# Fitting a minibinder to the basic face of a DsrE family protein

An arginine stands among a crowd of lysines on one face of a DsrE family protein, our target. On the same helix, a leucine and an alanine offer a small nonpolar patch amid the positive charge. Here we compare variants of a 68-residue minibinder that lays its second and third helices against this face. All structures and outcomes are computed, so statements about binding describe predicted interface quality, with no experiment behind them.

Target sequence: MKNILIIINDAPYGTEKAYNAMRIANQLAKDHKENIHVRLFLMADAALCAVAGQDTPEGYYNIERMLKLSVAKGAEIGVCGTCAKARGIAENKFVKGAKLSTMPELGNWIAESDQVMTF

Starting binder: GLRLQRRGLRNINRLERISGDKEILRDLRDVIIALVEDGDFDEDSFEVLVRYVRKHLPEEVAAVMAQP

Folding the sequences together gives this model.
Amino acid sequence: MKNILIIINDAPYGTEKAYNAMRIANQLAKDHKENIHVRLFLMADAALCAVAGQDTPEGYYNIERMLKLSVAKGAEIGVCGTCAKARGIAENKFVKGAKLSTMPELGNWIAESDQVMTF
Amino acid sequence: GLRLQRRGLRNINRLERISGDKEILRDLRDVIIALVEDGDFDEDSFEVLVRYVRKHLPEEVAAVMAQP
Repeated sequence: MKNILIIINDAPYGTEKAYNAMRIANQLAKDHKENIHVRLFLMADAALCAVAGQDTPEGYYNIERMLKLSVAKGAEIGVCGTCAKARGIAENKFVKGAKLSTMPELGNWIAESDQVMTF
Repeated sequence: GLRLQRRGLRNINRLERISGDKEILRDLRDVIIALVEDGDFDEDSFEVLVRYVRKHLPEEVAAVMAQP
């Protein structure tokens, strides 16, 4: 079993970086579920990706929905606690399975990973 | 395919009649939508849906979503 860590830094909307990170995460969990364990770490503005209640217009993608799929496929999701606090969302409701996390946990995830990707 | 997608939607409709929890229903619809958008809703996709419910939602929800 290989660990792949995907670190997301950009906001859920405004660029396609979070969207592309989520597409990759879900593709890996779909096609390589027997061999790959996916971890997502949401830093900086990407902490907003985990906030529940995102309502995008029809025809637009929805990062909350994509995160729910990742969780359903067994991905672990960590949200930078200091990043969430700085943005006033540390006490918001998150996607089920997404948890506030820490720099020590991120460090451990990096050290345990076979590959690390940053968006 | 379409038959398993329809099974999932039927079970959400069953759940709506016995539960008023809008958040649970939204979560279930979101996962189904995401599985459809992922391009493959087969028996593996249905098992993903049921596993999500068992892990993160109340046990009675899992029983409904597992129905044929």

The arginine is the target's Arg65, and the patch is its Leu69 and Ala72. Each step edits the best binder so far, called the template, and is judged against it. Edits carry forward only when they produce a new template.

## Around the rim and the nonpolar patch

The first step is E37Y, on helix 2, where the binder's Glu37 only grazes the target's Arg65. The edit leaves the predicted hold on the target about as it was, and the template stays. Tyr37 finds no lasting contact, so the swap seems to give up little and gain little.

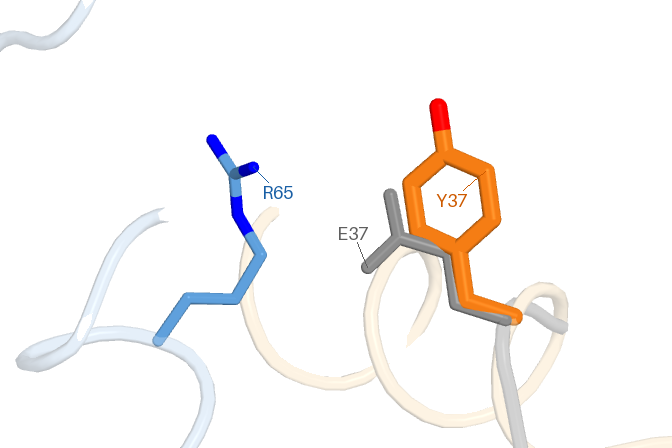
E37Y beside the target's Arg65, with the old side chain in gray, the new one in orange and target residues in blue. The close-ups each come from a single predicted structure, whose polar contacts are dashed; the discussion ignores those that don't recur across predictions.

Next comes R51Y, on helix 3, where the binder's Arg51 brushes the target's Ala72. Predicted binding goes down, and the edit is dropped. The variant has no reliable modelled pose, and the faint original contact does not explain the loss.

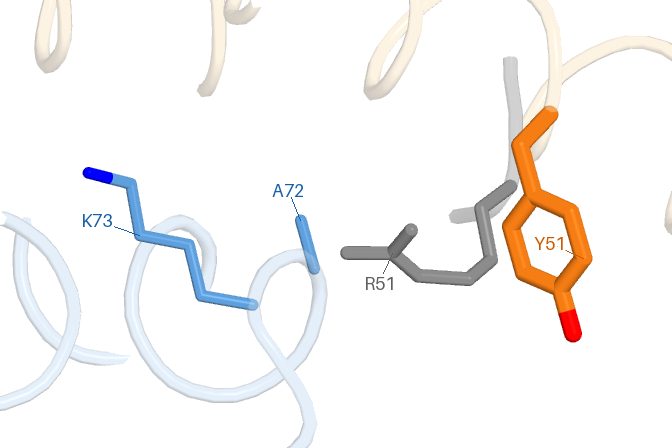
R51Y near the target's Ala72 and Lys73.

V31E puts an acid on helix 2, where the binder's Val31 just reaches the target's Lys68 and Ala72. With V31E in place, predicted binding falls, so the template is unchanged. The binder cannot be placed with confidence. One possibility is that this spot faces the hydrocarbon stem of the lysine, where a carboxylate would lose water without gaining a charged partner.

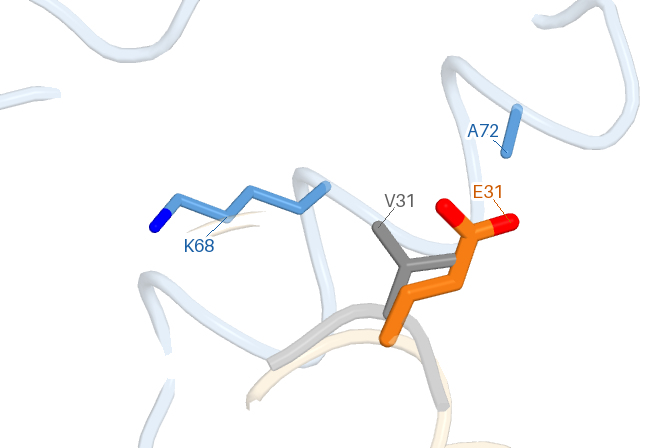
V31E facing the target's Lys68 and Ala72.

V31I adds one carbon to the same valine, with its light touch on the target's Lys68 and Ala72. If tested, it is expected to come out far ahead, and it becomes the template.

Ile31 rests against both target residues. Elsewhere, the binder's Ile24 settles on the target's Lys96 and its Asp27 on the target's Lys68. The binder's Arg26 gives up its links to the target's Gln54 backbone and Glu64, but also escapes the like charge of Lys68. Isoleucine probably fills a gap that valine leaves, helping the helix seat itself.

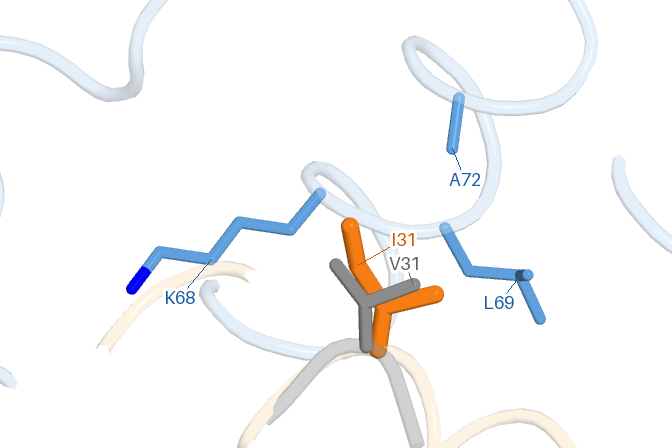
V31I with the target's Lys68, Leu69 and Ala72.

## Along helix 2

D27T replaces the binder's Asp27, which lies against the target's Lys68 and forms a salt bridge with it. The edit leaves the modelled hold much looser and is set aside. Thr27 still touches the lysine but cannot pair with its charge, and the binder's Glu23 and Ile24 lose their contacts with the target's Lys96. Touching Lys68 is apparently no substitute for offering it an acid.

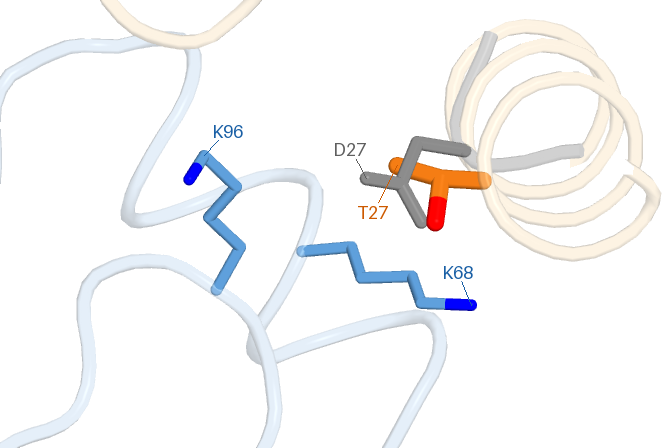
D27T with the target's Lys68 and Lys96.

L35F+E37I changes the binder's Leu35, which sits on the target's Leu69, and its Glu37, which in this template forms a salt bridge with the target's Arg65. Computed binding goes down sharply, and neither edit is kept. Phe35 touches the target's Leu69 and Lys73, while Ile37 has no stable partner. The lost bridge or the bulkier ring could be responsible, and this step cannot separate them.

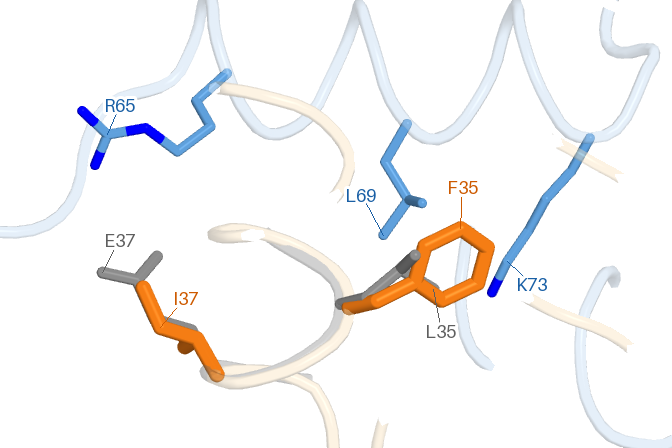
L35F+E37I with the target's Arg65, Leu69 and Lys73.

I31T+D44N spans both helices. The binder's Ile31 leans on the target's Lys68 and Ala72, and its Asp44, on helix 3, pairs with the target's Lys33. With both edits in place, predicted binding falls steeply, and the template stands. No dependable pose emerges. Threonine is smaller and more polar than isoleucine, and asparagine lacks the charge of aspartate, so either could contribute.

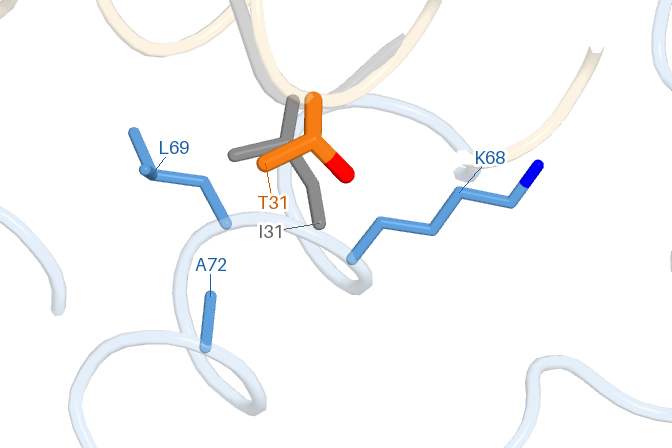
I31T with the target's Lys68, Leu69 and Ala72.

I24A trims the binder's Ile24, which lies against the target's Lys96. The predicted effect is strongly unfavorable for binding, so isoleucine stays. Again the pose is too uncertain to read contacts from. This particular template may rely on the larger side chain for packing or for support of its own fold.

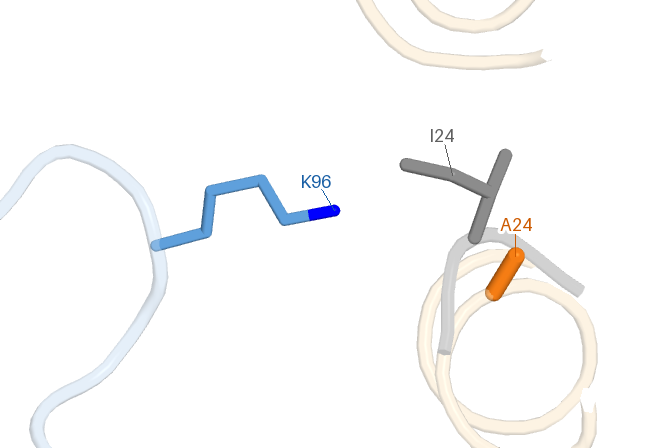
I24A beside the target's Lys96.

## The end of helix 2 and the body of the binder

D38E lengthens the binder's Asp38, which forms a salt bridge with the target's Lys73 from the end of helix 2. The prediction is that it should come out ahead, and it joins V31I in the template. Glu38 keeps the bridge, and the backbone of the binder's Asp40, in the following loop, gains a hydrogen bond to the target's Lys30. The extra methylene may let the acid reach its partner while the loop sits more comfortably.

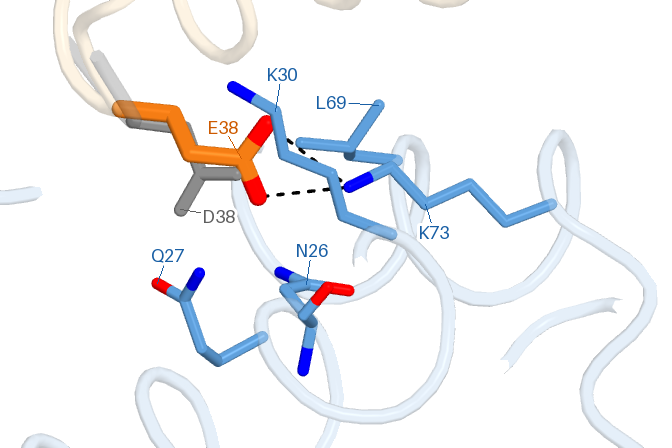
D38E among the target's Asn26, Gln27, Lys30, Leu69 and Lys73.

I32F+V53A enlarges the binder's Ile32 on helix 2 and shrinks its Val53 on helix 3, neither of which is in regular contact with the target. The pair leaves the predicted hold tighter, and both edits carry forward. Phe32 and Ala53 also stay out of the interface, though the binder's Arg26 is no longer near the like charge of the target's Lys93. Direct contacts explain little here. The helices may fit together differently, but neither edit can be credited alone.

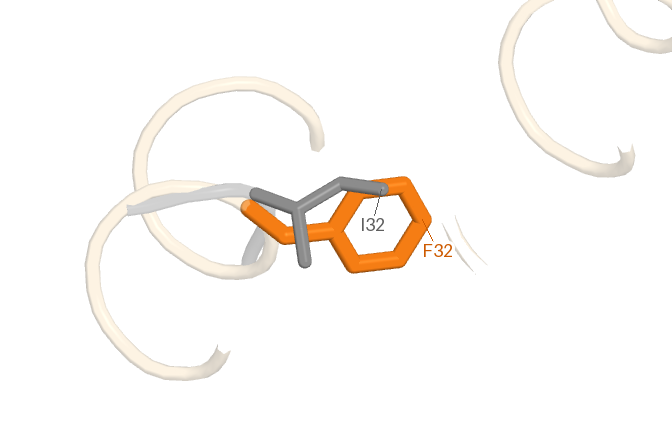
I32F, with no target residue near enough to be drawn.

## Facing Arg65, Lys30 and Lys96 of the target

I33Q+S45K alters the binder's Ile33, which lies along the target's Arg65, and its Ser45, which hydrogen-bonds from helix 3 to the target's Lys30. Modelled binding goes down a long way, and the pair is discarded. Gln33 still touches the arginine, but Lys45 brings positive charge close to the target's Lys30, which loses its bonds to the binder's Asp40 and Asp42. Repulsion is a plausible cause, although the more polar residue at position 33 may share the blame.

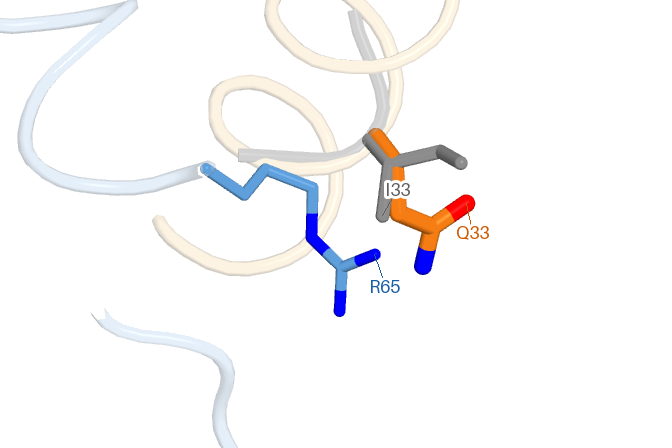
I33Q against the target's Arg65.

I24A now returns on a template that has acquired D38E and I32F+V53A, with the binder's Ile24 still resting on the target's Lys96. With the edit in place, predicted binding stays about level, and the template keeps isoleucine.

Ala24 makes no persistent contact. The target's Lys96 trades its salt bridge with the binder's Glu23 for one with Asp27, and the binder's Tyr52 leaves the target's Ala72. The new bridge may compensate, or the intervening edits may make the interface more forgiving. Either way, the predicted cost of an edit depends on the sequence around it.

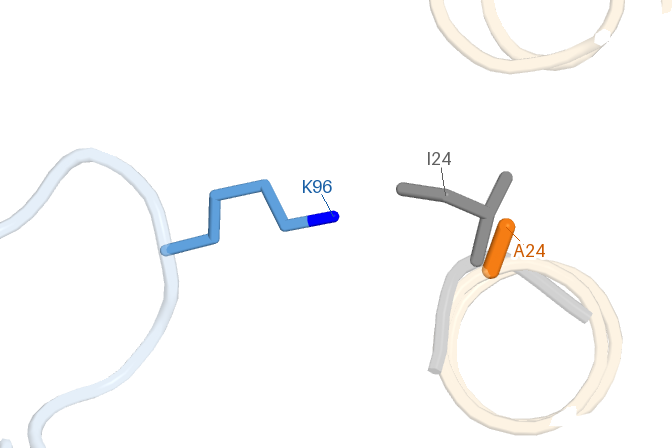
I24A and the target's Lys96.

## Around the target's Lys73 and Leu69

E38T puts a short, neutral side chain in place of the binder's Glu38, the salt-bridge partner of the target's Lys73. The computed effect on binding is highly unfavorable, and glutamate stays. Thr38 has no consistent contact, and the binder's Ser45 loses its hydrogen bond to the target's Lys30. The binder's Val48 now touches Lys73, apparently a poor replacement for a charge pair. Because this edit comes alone, it is good evidence that the acid matters.

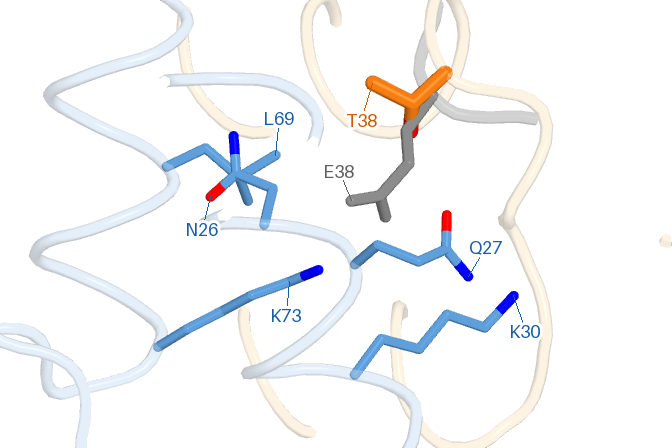
E38T among the target's Asn26, Gln27, Lys30, Leu69 and Lys73.

E37Y+E38K changes neighboring binder glutamates that pair with the target's Arg65 and Lys73, respectively. If tested, the variant is expected to finish far behind the template, which is retained. Tyr37 finds the target's Tyr19 and Tyr61, while Lys38 faces the like charge of Lys73. The hydrogen bonds from the binder's Asp40 and Ser45 to the target's Lys30 disappear.

The charge reversal is the natural suspect. Still, the earlier neutral result does not clear E37Y, because the binder's Glu37 had no salt bridge to lose then.

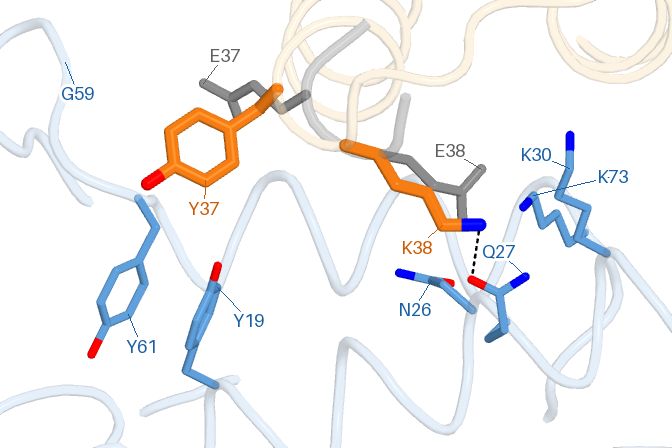
E37Y+E38K with target residues including Tyr19, Lys30, Tyr61 and Lys73.

A34Q+S45Q enlarges two small binder residues. Ala34 nestles against the target's Arg65 and Leu69, and Ser45 hydrogen-bonds to the target's Lys30. The pair leaves the predicted hold looser and is not adopted.

Gln34 keeps the contacts of alanine and adds the target's Met66, while Gln45 lies on the target's Lys30 and hydrogen-bonds to its Lys73. In the binder's loop, Asp40 swaps its backbone hydrogen bond to Lys30 for a salt bridge, and Asp42 loses its own bridge. The added contacts may be outweighed by crowding or by the cost of pinning down long polar side chains.

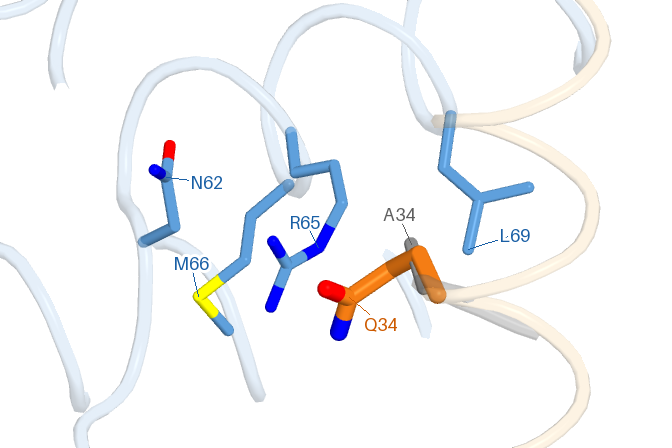
A34Q with the target's Asn62, Arg65, Met66 and Leu69.

E38R+H56Y edits opposite ends of the interface, where the binder's Glu38 pairs with the target's Lys73 and its His56 touches the target's Lys96. Predicted binding goes down heavily, so the template holds. Tyr56 preserves the contact that histidine made. Arg38 sits near the positive charges of the target's Lys30 and Lys73, and the hydrogen bonds to Lys30 are lost, although the binder's Asp40 gains a salt bridge there. Repulsion seems the likelier cause, but the tyrosine is never tried alone.

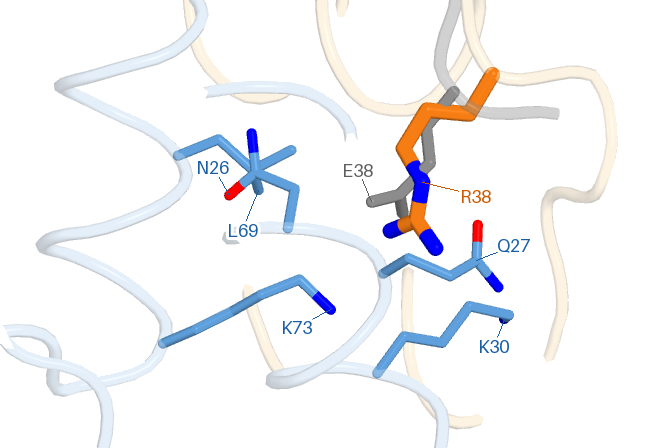
E38R among the target's Asn26, Gln27, Lys30, Leu69 and Lys73.

I33L+E38A reshapes the binder's Ile33, on the target's Arg65, and cuts back its Glu38, bridged to the target's Lys73. With these edits in place, modelled binding falls far, and both are dropped. Leu33 still meets the arginine, but Ala38 holds on to nothing. The binder's Ser45 and Val48 also let go of the target's Lys30 and Ala72, respectively. The resemblance to E38T points to the missing acid, without ruling out a cost from leucine.

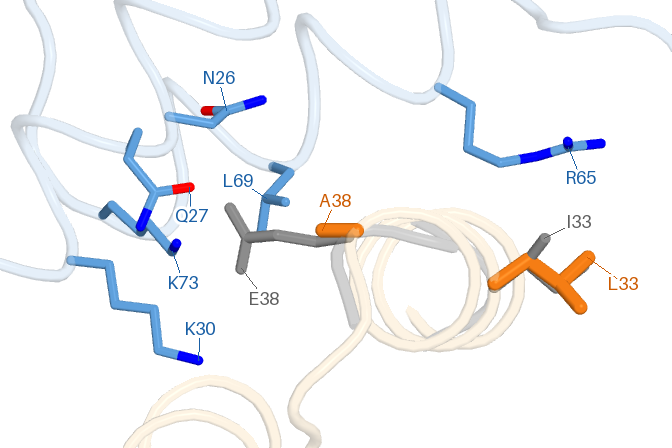
I33L+E38A with target residues including Lys30, Arg65, Leu69 and Lys73.

## The whole interface

The best design of the series carries V31I+I32F+D38E+V53A. Its predicted binding is far better than that of the starting binder, and its interface is modelled with confidence.

Best binder: GLRLQRRGLRNINRLERISGDKEILRDLRDIFIALVEEGDFDEDSFEVLVRYARKHLPEEVAAVMAQP

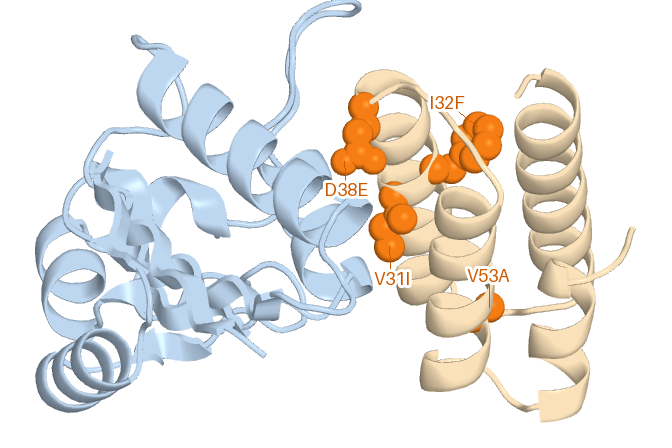
The whole complex, with the target in pale blue, the binder in pale orange and the side chains changed by V31I+I32F+D38E+V53A as orange spheres.

The predictions favor a snug nonpolar center surrounded by acids. In the center, binder position 31 does best with isoleucine, ahead of valine and glutamate, against the target's Lys68, Leu69 and Ala72. The binder's Ile33, Ala34 and Leu35 extend that surface over the target's Arg65 and Leu69, while its Val48 and Tyr52 cover Ala72. Away from the target, Phe32 and Ala53 are favored as a pair.

Around the center, the clearest preferences are for aspartate at binder position 27, facing the target's Lys68, and an acid at 38, preferably glutamate, facing its Lys73. The best design also pairs its Glu23 with the target's Lys93 and Lys96, its Asp30 with Lys68, its Glu37 with Arg65 and its Asp44 with Lys33. The binder's Asp40 backbone, Asp42 and Ser45 together hold the target's Lys30.

The predictions argue against charge at binder position 31, tyrosine at 51 and neutral residues at 27 or 38, and they tolerate alanine at 24 only in the later template. On the less direct evidence of paired edits, they also favor keeping positions 34 and 45 small, and keeping positive charge away from 38 and 45, where the target already has plenty.